Interviewer: The target is 2-amino-4-hydroxy-6-hydroxymethyldihydropteridine pyrophosphokinase from a gammaproteobacterium: MPLLVLCIGSNENAAVNIRRALTELERRYGPLRCSNVYRSAAMGFDGADFLNLAALAETDEAVPDAISWLKQLELRLGRVPDRPSFSSRPIDIDVFVPGAADGAHGSLTVSHREVLDSAFILRPLAELLPDHKLAPDGPDLVELWTRFDKSRHPLSRVNLD

The starting nanobody is: QVQLQESGGGLVQAGSSLRLACAATGSVPSARRAGWYRQAPGKQRGMVAIIRADGSTKYADSVKGRFTISRDNAKNTVYLQMNSLKPEDTATYYCHAIYDDDDSGGGGILFYWGQGTQVTVSS

This is the structural model for those sequences.
């Protein structure tokens, strides 16, 4: 069964916007399997903390079609009438394609470098895809997480309520 | 909450065997995946063996044919039988387990490590 793997984040009304996104994703794709949700500090002094998770859905939908629909969903959830268009979107949803080379589906997918460099991506993916390897002879995602410098990229688990 | 406690490490001669155990205590749901990782001084932690809920296993190339992972669900314990030990097997061995906690009324993923047990193999 094909899997759609989603990396979901928000730094603006994050718990509410993530719950809204998960509701819409369940309407489109059916039951989701979600990682724990993690909070990380914003980069820079003006940003709110991020909340991030990953989710899996079983679907026959091709990745490009999923990306197109997800872009529309982000617009619907980020179109708050009284917000400037240049502000960060209240929800980000990216696709991770297991086994695909970086750039195979354009810049709208999660790259291997992003997985390696971002605790808020790597930890949720390790929870859902612990056996996955970015390179065939390389470490799996659990091994990558054990090697990750957690002291420079702290995460804390949160509940969405 | 689940706690993982490793046991069975020690100092042995090359060619000897050891059996590591990782006991899970607390309100333990069914493990989706459990396994053993090891870290030698100056090296990164690496996979040794994993066992999945369906019973399938995977081994690092360096231990295939010498190490066997197994599970006793009644005791919530994962074992690593280590035969024909070599000095290069010297490391701290860590238990890892992933559980799906559906019984807590909302799902969740429990992602745990043990504290580690030392295995030293002298030549």
């Amino acid at each position: 069964m094909p899997l759609l793997v989603l990396c979901i984040g928000s730094n603006e009304n994050a718990a509410v916007n993530i719950r809204r996104a998960l509701t819409e994703l369940e309407r489109r794709y059916g039951p989701l399997r979600c990682s724990n949700v993690y909070r990380s500090a914003a980069m820079g002094f003006d940003g709110a903390d991020f909340l991030n998770l990953a989710a899996l859905a079983e679907t026959d939908e091709a990745v490009p079609d999923a990306i197109s629909w997800l872009k529309q969903l982000e617009l619907r959830l980020g179109r708050v009438p009284d917000r400037p268009s240049f502000s960060s979107r209240p929800i980000d949803i990216d696709v991770f394609v297991p086994g695909a080379a970086d750039g195979a589906h354009g810049s709208l997918t999660v790259s291997h470098r992003e997985v390696l460099d971002s605790a808020f991506i790597l930890r949720p993916l390790a929870e859902l895809l612990p056996d996955h390897k970015l390179a065939p002879d390389g470490p799996d995602l659990v091994e990558l997480w054990t090697r990750f410098d957690k002291s420079r990229h702290p995460l804390s688990r949160v509940n969405l309520d | 909450q689940v706690q993982l406690q490793e046991s069975g490490g020690g100092l042995v001669q090359a060619g000897s065997s050891l059996r590591l155990a990782c006991a899970a205590t607390g309100s333990v749901p069914s493990a989706r995946r459990a396994g053993w990782y090891r870290q030698a001084p100056g090296k990164q932690r690496g996979m040794v063996a994993i066992i999945r809920a369906d019973g399938s296993t995977k081994y690092a190339d360096s231990v295939k044919g010498r190490f066997t992972i197994s599970r006793d669900n009644a005791k919530n314990t994962v074992y690593l039988q280590m035969n024909s030990l070599k000095p290069e097997d010297t490391a701290t061995y860590y238990c890892h387990a992933i559980y799906d906690d559906d019984d807590s009324g909302g799902g969740g993923i429990l992602f745990y490590w043990g504290q580690g047990t030392q295995v030293t193999v002298s030549s």

How does it sit?

Designer: All structures here are computed, as is every verdict on whether a swap helps binding. Numbering runs sequentially along each chain. In CDR3, Phe111 lies against the target's Arg123, Ala126, Glu127, Val142 and Trp145. The binder's Arg33 and Arg52 form salt bridges with target Asp131, while its framework leans on the helix spanning Val142 to Arg147.

Interviewer: What about glutamate in place of both Lys58 in CDR2 and Gly107 in CDR3?

Designer: Lys58 sits near the target's like-charged Lys133; Gly107 has no stable contact. The pair is predicted to strengthen binding and is kept. Glu58 bridges to Lys133, plausibly turning repulsion into attraction. Glu107 gains no partner, though their effects aren't separated.

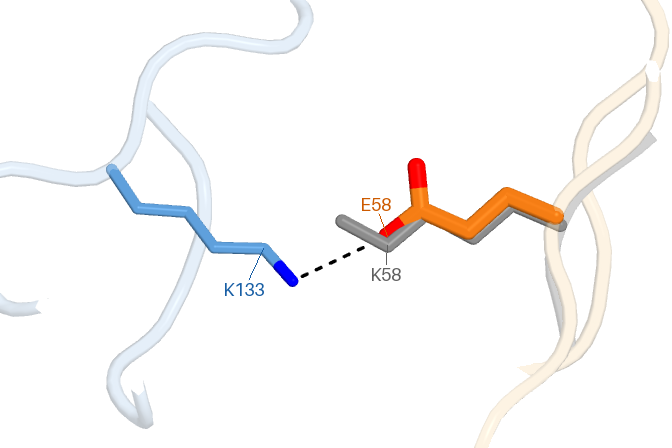
Glutamate in place of Lys58 beside target Lys133, with old side chains gray, new ones orange and target residues blue. In every panel, a dashed line is a polar contact in that particular model; a bond that most other predictions lack is treated as absent in the text.

Interviewer: Histidine in place of Arg52 and Ile109, and glutamate in place of Phe111?

Designer: Arg52 pairs with target Asp131, Ile109 touches target Asn36, Glu127 and Leu128, and Phe111 covers the Trp145 patch. This is computed to be highly unfavorable, with no reliable placement. Losing a salt bridge and putting an acid near Glu127 could both hurt.

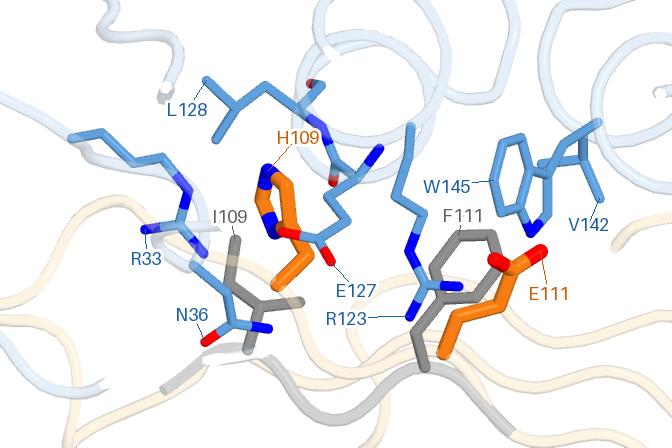
Glu111 and His109 overlaid on the earlier pose, near target Asn36, Glu127 and Trp145.

Interviewer: Lysine in place of Arg32 in CDR1, and phenylalanine in place of Ile109?

Designer: Arg32 hydrogen-bonds to the target's Glu127 backbone, close to the target's positive Arg33. Ile109 also rests on Glu127. The variant is far less likely to bind, by the model, and its position is uncertain. The ring may be too bulky there.

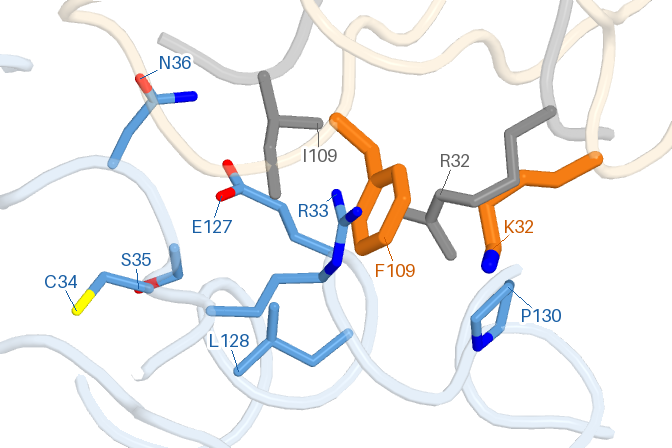
Phe109 and Lys32 with target Arg33, Asn36 and Glu127.

Interviewer: In CDR2, valine in place of Ile50 and proline in place of Arg52?

Designer: Ile50 grazes target Asp131, which Arg52 bridges. The swaps are predicted to weaken binding sharply, leaving no trustworthy pose. Proline removes the charge and may distort the loop.

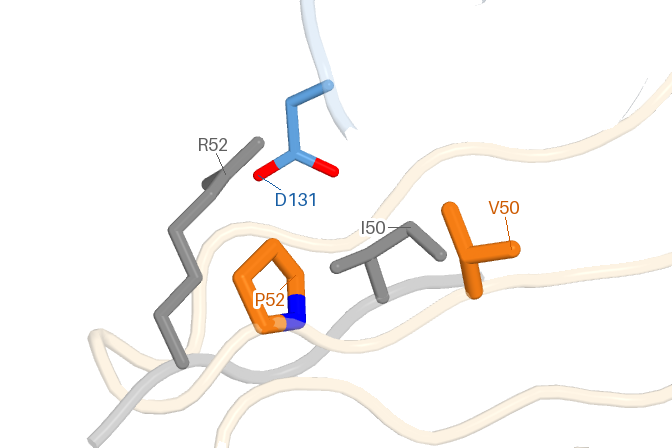
Pro52 and Val50 near target Asp131.

Interviewer: Valine in place of Arg32 and proline in place of Ile109?

Designer: Arg32 still faces target Arg33, and Ile109's backbone bonds to target Asn36. This step is computed to be favorable and becomes the best design so far. Val32 just brushes target Pro130. Pro109 preserves isoleucine's contacts and Gly108 adds a backbone bond to Asn36, although the binder's Tyr37 and Trp113 leave target Val142. Less repulsion or a stiffer loop may be responsible.

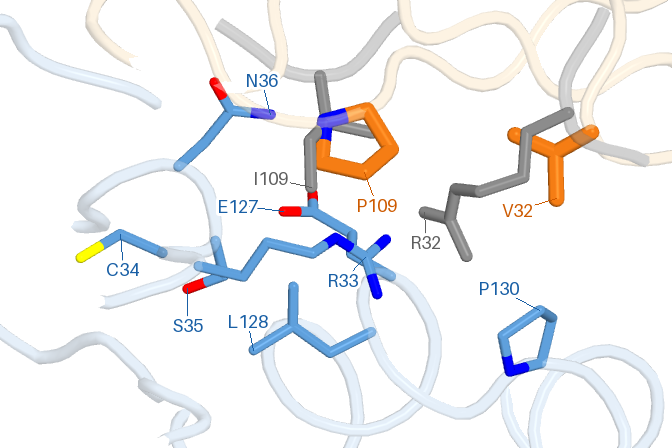
Pro109 and Val32 with target Asn36, Glu127 and Pro130.

Interviewer: Phenylalanine in place of Gly108 and valine in place of Phe111?

Designer: Gly108 holds that Asn36 bond, and Phe111 spans the target's Arg123 to Trp145 patch. By the model, binding becomes much less likely, with no settled arrangement. Valine probably underfills the patch, and a ring at 108 may crowd the loop.

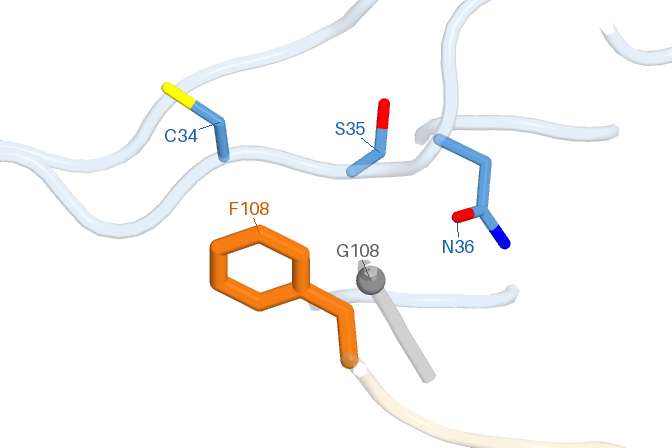
Phe108 beside target Cys34, Ser35 and Asn36.

Interviewer: Methionine in place of Ala34, tyrosine in place of Gly106, and aspartate in place of Leu110?

Designer: The first two have no lasting contact; Leu110 skims target Asn36 and Arg157. The trio is predicted to strengthen binding and is carried forward. Tyr106 settles against target Arg19, Leu22 and Leu160, and Asp110 bridges to Arg157. Met34, in CDR1, stays off the target. Any of the three could contribute.

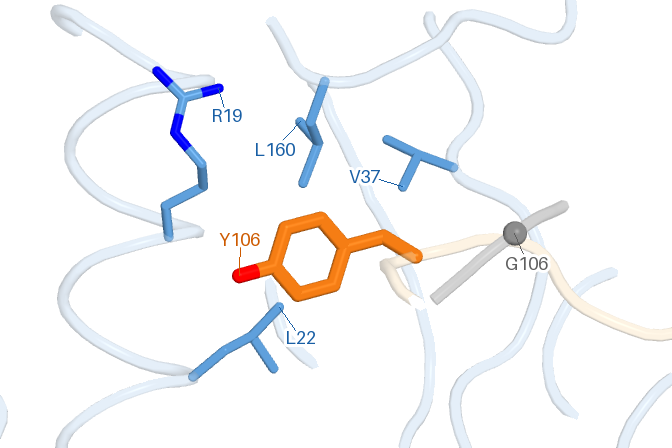
Tyrosine in place of Gly106 near target Arg19, Leu22 and Leu160, with the old binder overlaid on the new pose.

Interviewer: Valine in place of the binder's Arg33, and isoleucine in place of Phe111?

Designer: Arg33, in CDR1, bridges target Asp131 and Asp140, bonds to Pro130's backbone and touches Val142. Phe111 lies alongside, against Trp145. The result is computed to be very unfavorable, without a dependable pose. Short, branched side chains presumably replace neither the charge nor the flat ring.

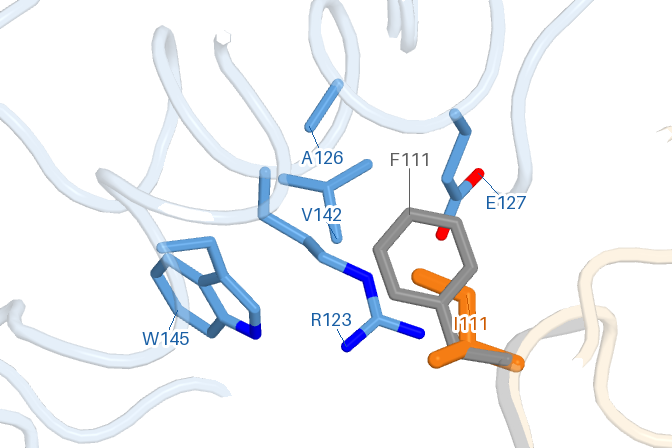
Ile111 overlaid on the earlier pose, facing target Arg123, Val142 and Trp145.

Interviewer: In CDR3, leucine in place of Ile98 and tyrosine in place of Asp110?

Designer: Ile98 touches target Pro130, and Asp110 pairs with target Arg157. Binding is predicted to weaken greatly. Yet Leu98 still meets Pro130, and Tyr110 lies against Arg157 with a hydrogen bond. A salt bridge goes, but the contacts don't explain so large a drop.

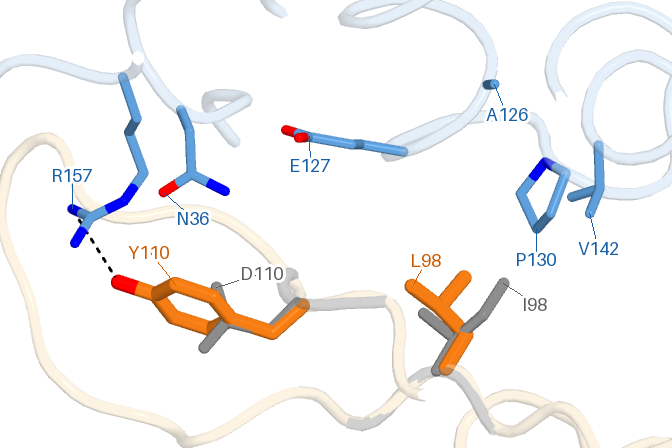
Leu98 and Tyr110 with target Pro130 and Arg157.

Interviewer: Aspartate in place of Arg33 and lysine in place of Asp110?

Designer: These binder residues pair with the target's Asp131 and Asp140, and its Arg157, respectively. The design is far less likely to bind, by the model, which cannot place it reliably. Both reversals would bring like charges together.

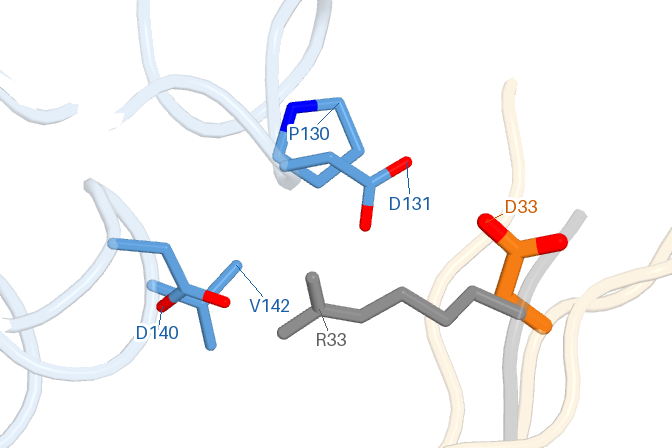
Binder Asp33 overlaid on the earlier pose, near target Asp131 and Asp140.

Interviewer: Threonine in place of Arg33 and leucine in place of Ile98?

Designer: Both binder residues touch target Pro130, and Arg33 also reaches the two aspartates. The pair is computed to be strongly unfavorable, and no clear pose emerges. Threonine cannot form those bridges, but leucine has now appeared in two setbacks as well.

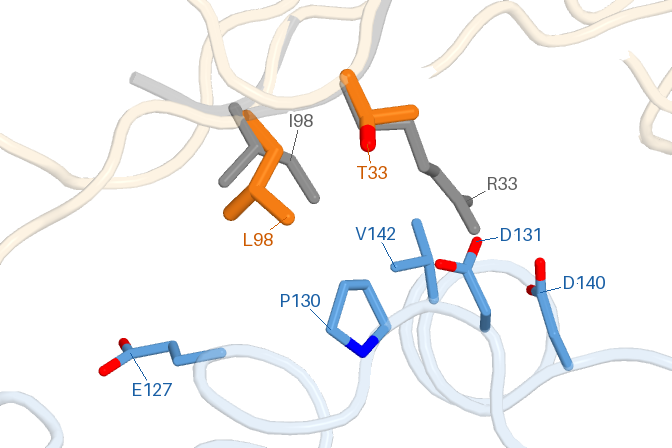
Thr33 and Leu98 overlaid on the earlier pose, around target Pro130, Asp131 and Asp140.

Interviewer: Tryptophan in place of Tyr106, methionine in place of Pro109, and lysine in place of Phe111?

Designer: On the target, Tyr106 touches Arg19, Leu22 and Leu160, Pro109 touches Asn36 and Glu127, and Phe111 covers the Trp145 patch. These swaps are predicted to weaken binding severely. The binder shifts: Lys111 loses contact, Met109 takes over its patch, and Trp106 moves to Glu127. The binder's Arg33 and Ile98 leave Pro130. The patch apparently prefers a nonpolar occupant, even at the expense of other contacts.

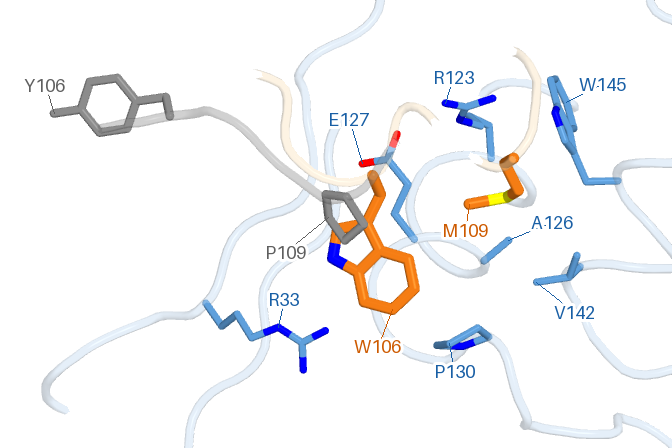
Trp106 and Met109 near target Glu127 and Trp145, with the old binder overlaid on the new pose.

Interviewer: Aspartate in place of Arg33 and proline in place of Tyr106?

Designer: The binder's Arg33 engages the target's two aspartates, and Tyr106 its Leu22 surface. By the model, the variant is much less likely to bind and has no convincing placement. An acid facing two acids is the likeliest cause, though proline could also bend CDR3.

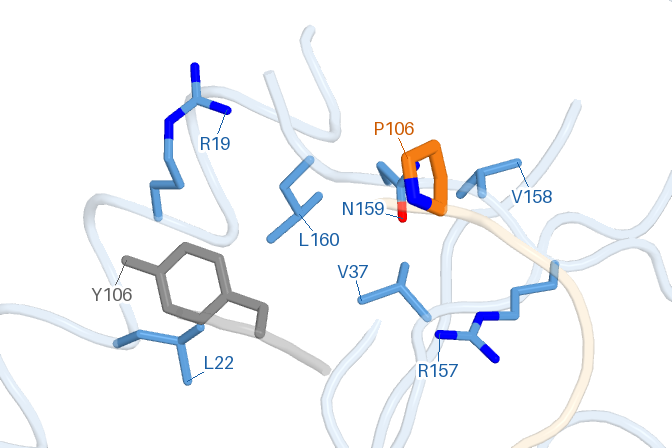
Pro106 overlaid on the earlier pose, near target Arg19, Leu22 and Leu160.

Interviewer: Glutamate in place of Gly108 and serine in place of Phe111?

Designer: Gly108 bonds to target Asn36, and Phe111 lies on the Trp145 patch. This is computed to be markedly unfavorable, with the pose unresolved. Serine offers little nonpolar surface, and position 108 may need glycine's flexibility.

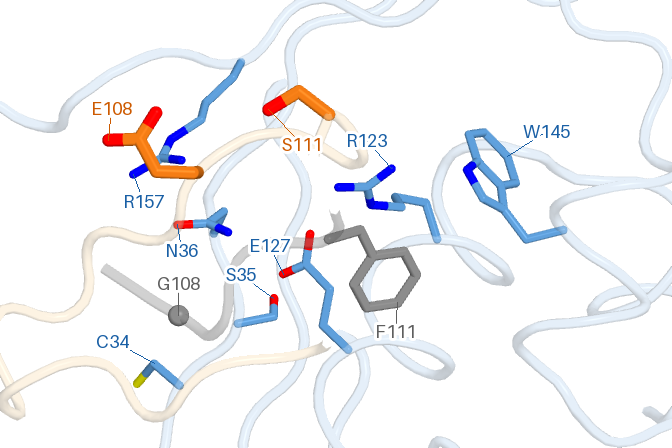
Ser111 and Glu108 overlaid on the earlier pose, near target Asn36, Arg123 and Trp145.

Interviewer: Tryptophan in place of both Asp100 and Asp110, and aspartate in place of Tyr106?

Designer: Asp100 and Asp110 bridge the target's Arg33 and Arg157, while Tyr106 touches its Leu160 region. The step is predicted to weaken binding substantially. The tryptophans lie against those arginines without pairing charges, and Asp106 approaches the target's acidic Asp161. Repulsion and added bulk may both matter.

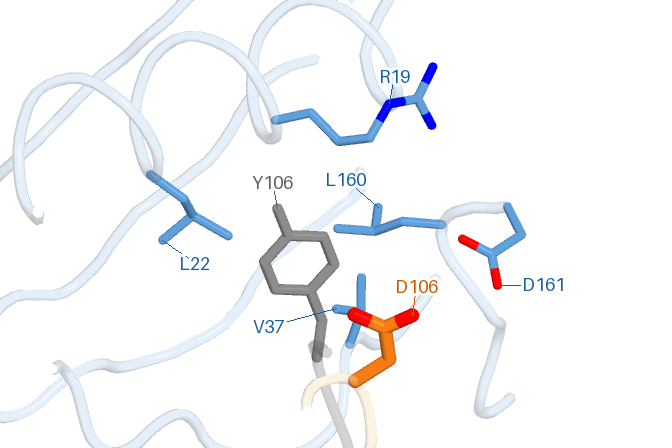
Asp106 near target Leu160 and Asp161.

Interviewer: Leucine in place of Arg33, glutamate in place of Asp100, and arginine in place of Pro109?

Designer: The binder's Arg33 holds the target's aspartates, Asp100 pairs with the target's own Arg33, and Pro109 meets Asn36 and Glu127. Binding is far less likely, by the model, and no firm pose forms. Losing the arginine's bridges fits the earlier pattern, though the other swaps may add to it.

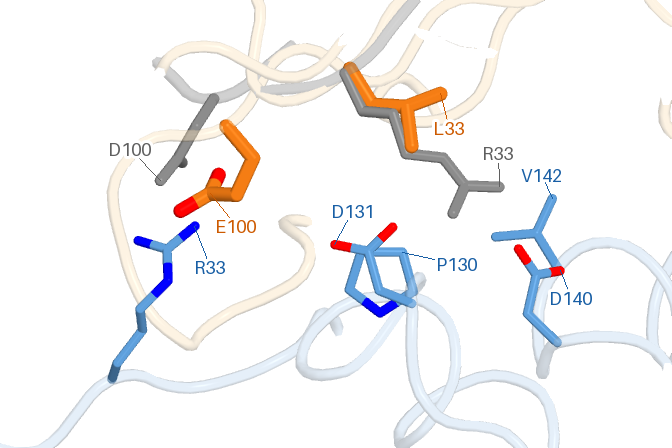
Leu33 and Glu100 overlaid on the earlier pose, near target Arg33, Asp131 and Asp140.

Interviewer: Glycine in place of Tyr106 and serine in place of Asp110?

Designer: Tyr106 touches target Arg19, Leu22 and Leu160; Asp110 bridges target Arg157. Binding is predicted to stay about the same, and the swaps aren't kept. Neither new residue holds a contact, and Asp100's bridge disappears too. Those contacts therefore seem dispensable. Earlier setbacks at these positions may reflect bulk, repulsion or accompanying swaps, and Met34 may have mattered more than its contacts suggest.

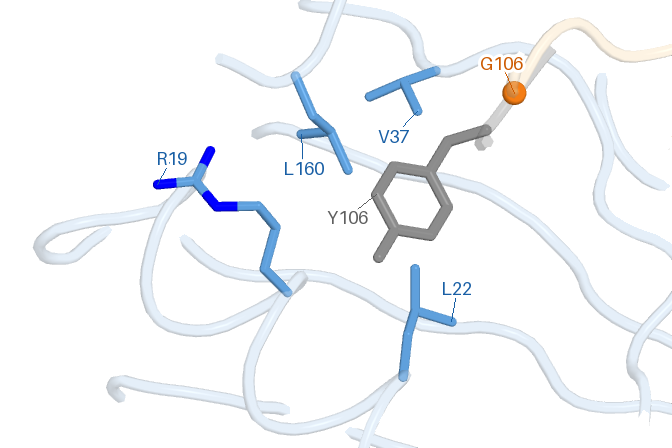
Glycine in place of Tyr106 beside target Arg19, Leu22 and Leu160.

Interviewer: Which design comes out best?

Designer: The one with Val32, Met34, Glu58, Tyr106, Glu107, Pro109 and Asp110. It has a confidently modelled interface and is far more likely to bind than the start, by the model: QVQLQESGGGLVQAGSSLRLACAATGSVPSAVRMGWYRQAPGKQRGMVAIIRADGSTEYADSVKGRFTISRDNAKNTVYLQMNSLKPEDTATYYCHAIYDDDDSGYEGPDFYWGQGTQVTVSS

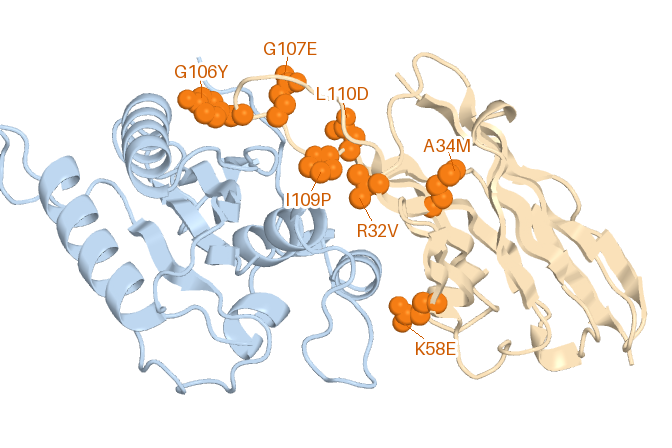
The final complex, target pale blue and binder pale orange, with side chains that differ from the start as orange spheres.

Interviewer: What does this target want from a binder?

Designer: The predictions favor phenylalanine at 111 for the target's patch around Val142 and Trp145, and arginines at 33 and 52 for its Asp131 and Asp140 region. Every variant replacing one of these fares far worse, though always alongside other swaps. They also favor an acid at 58 opposite target Lys133, isoleucine at 98 against Pro130, and compact Gly108 and Pro109 beside Asn36. Tyr106 and Asp110 suit their surroundings but appear optional. The predictions argue against bulky side chains at 108 through 110, small or charged ones at 111, and like charges facing across the interface.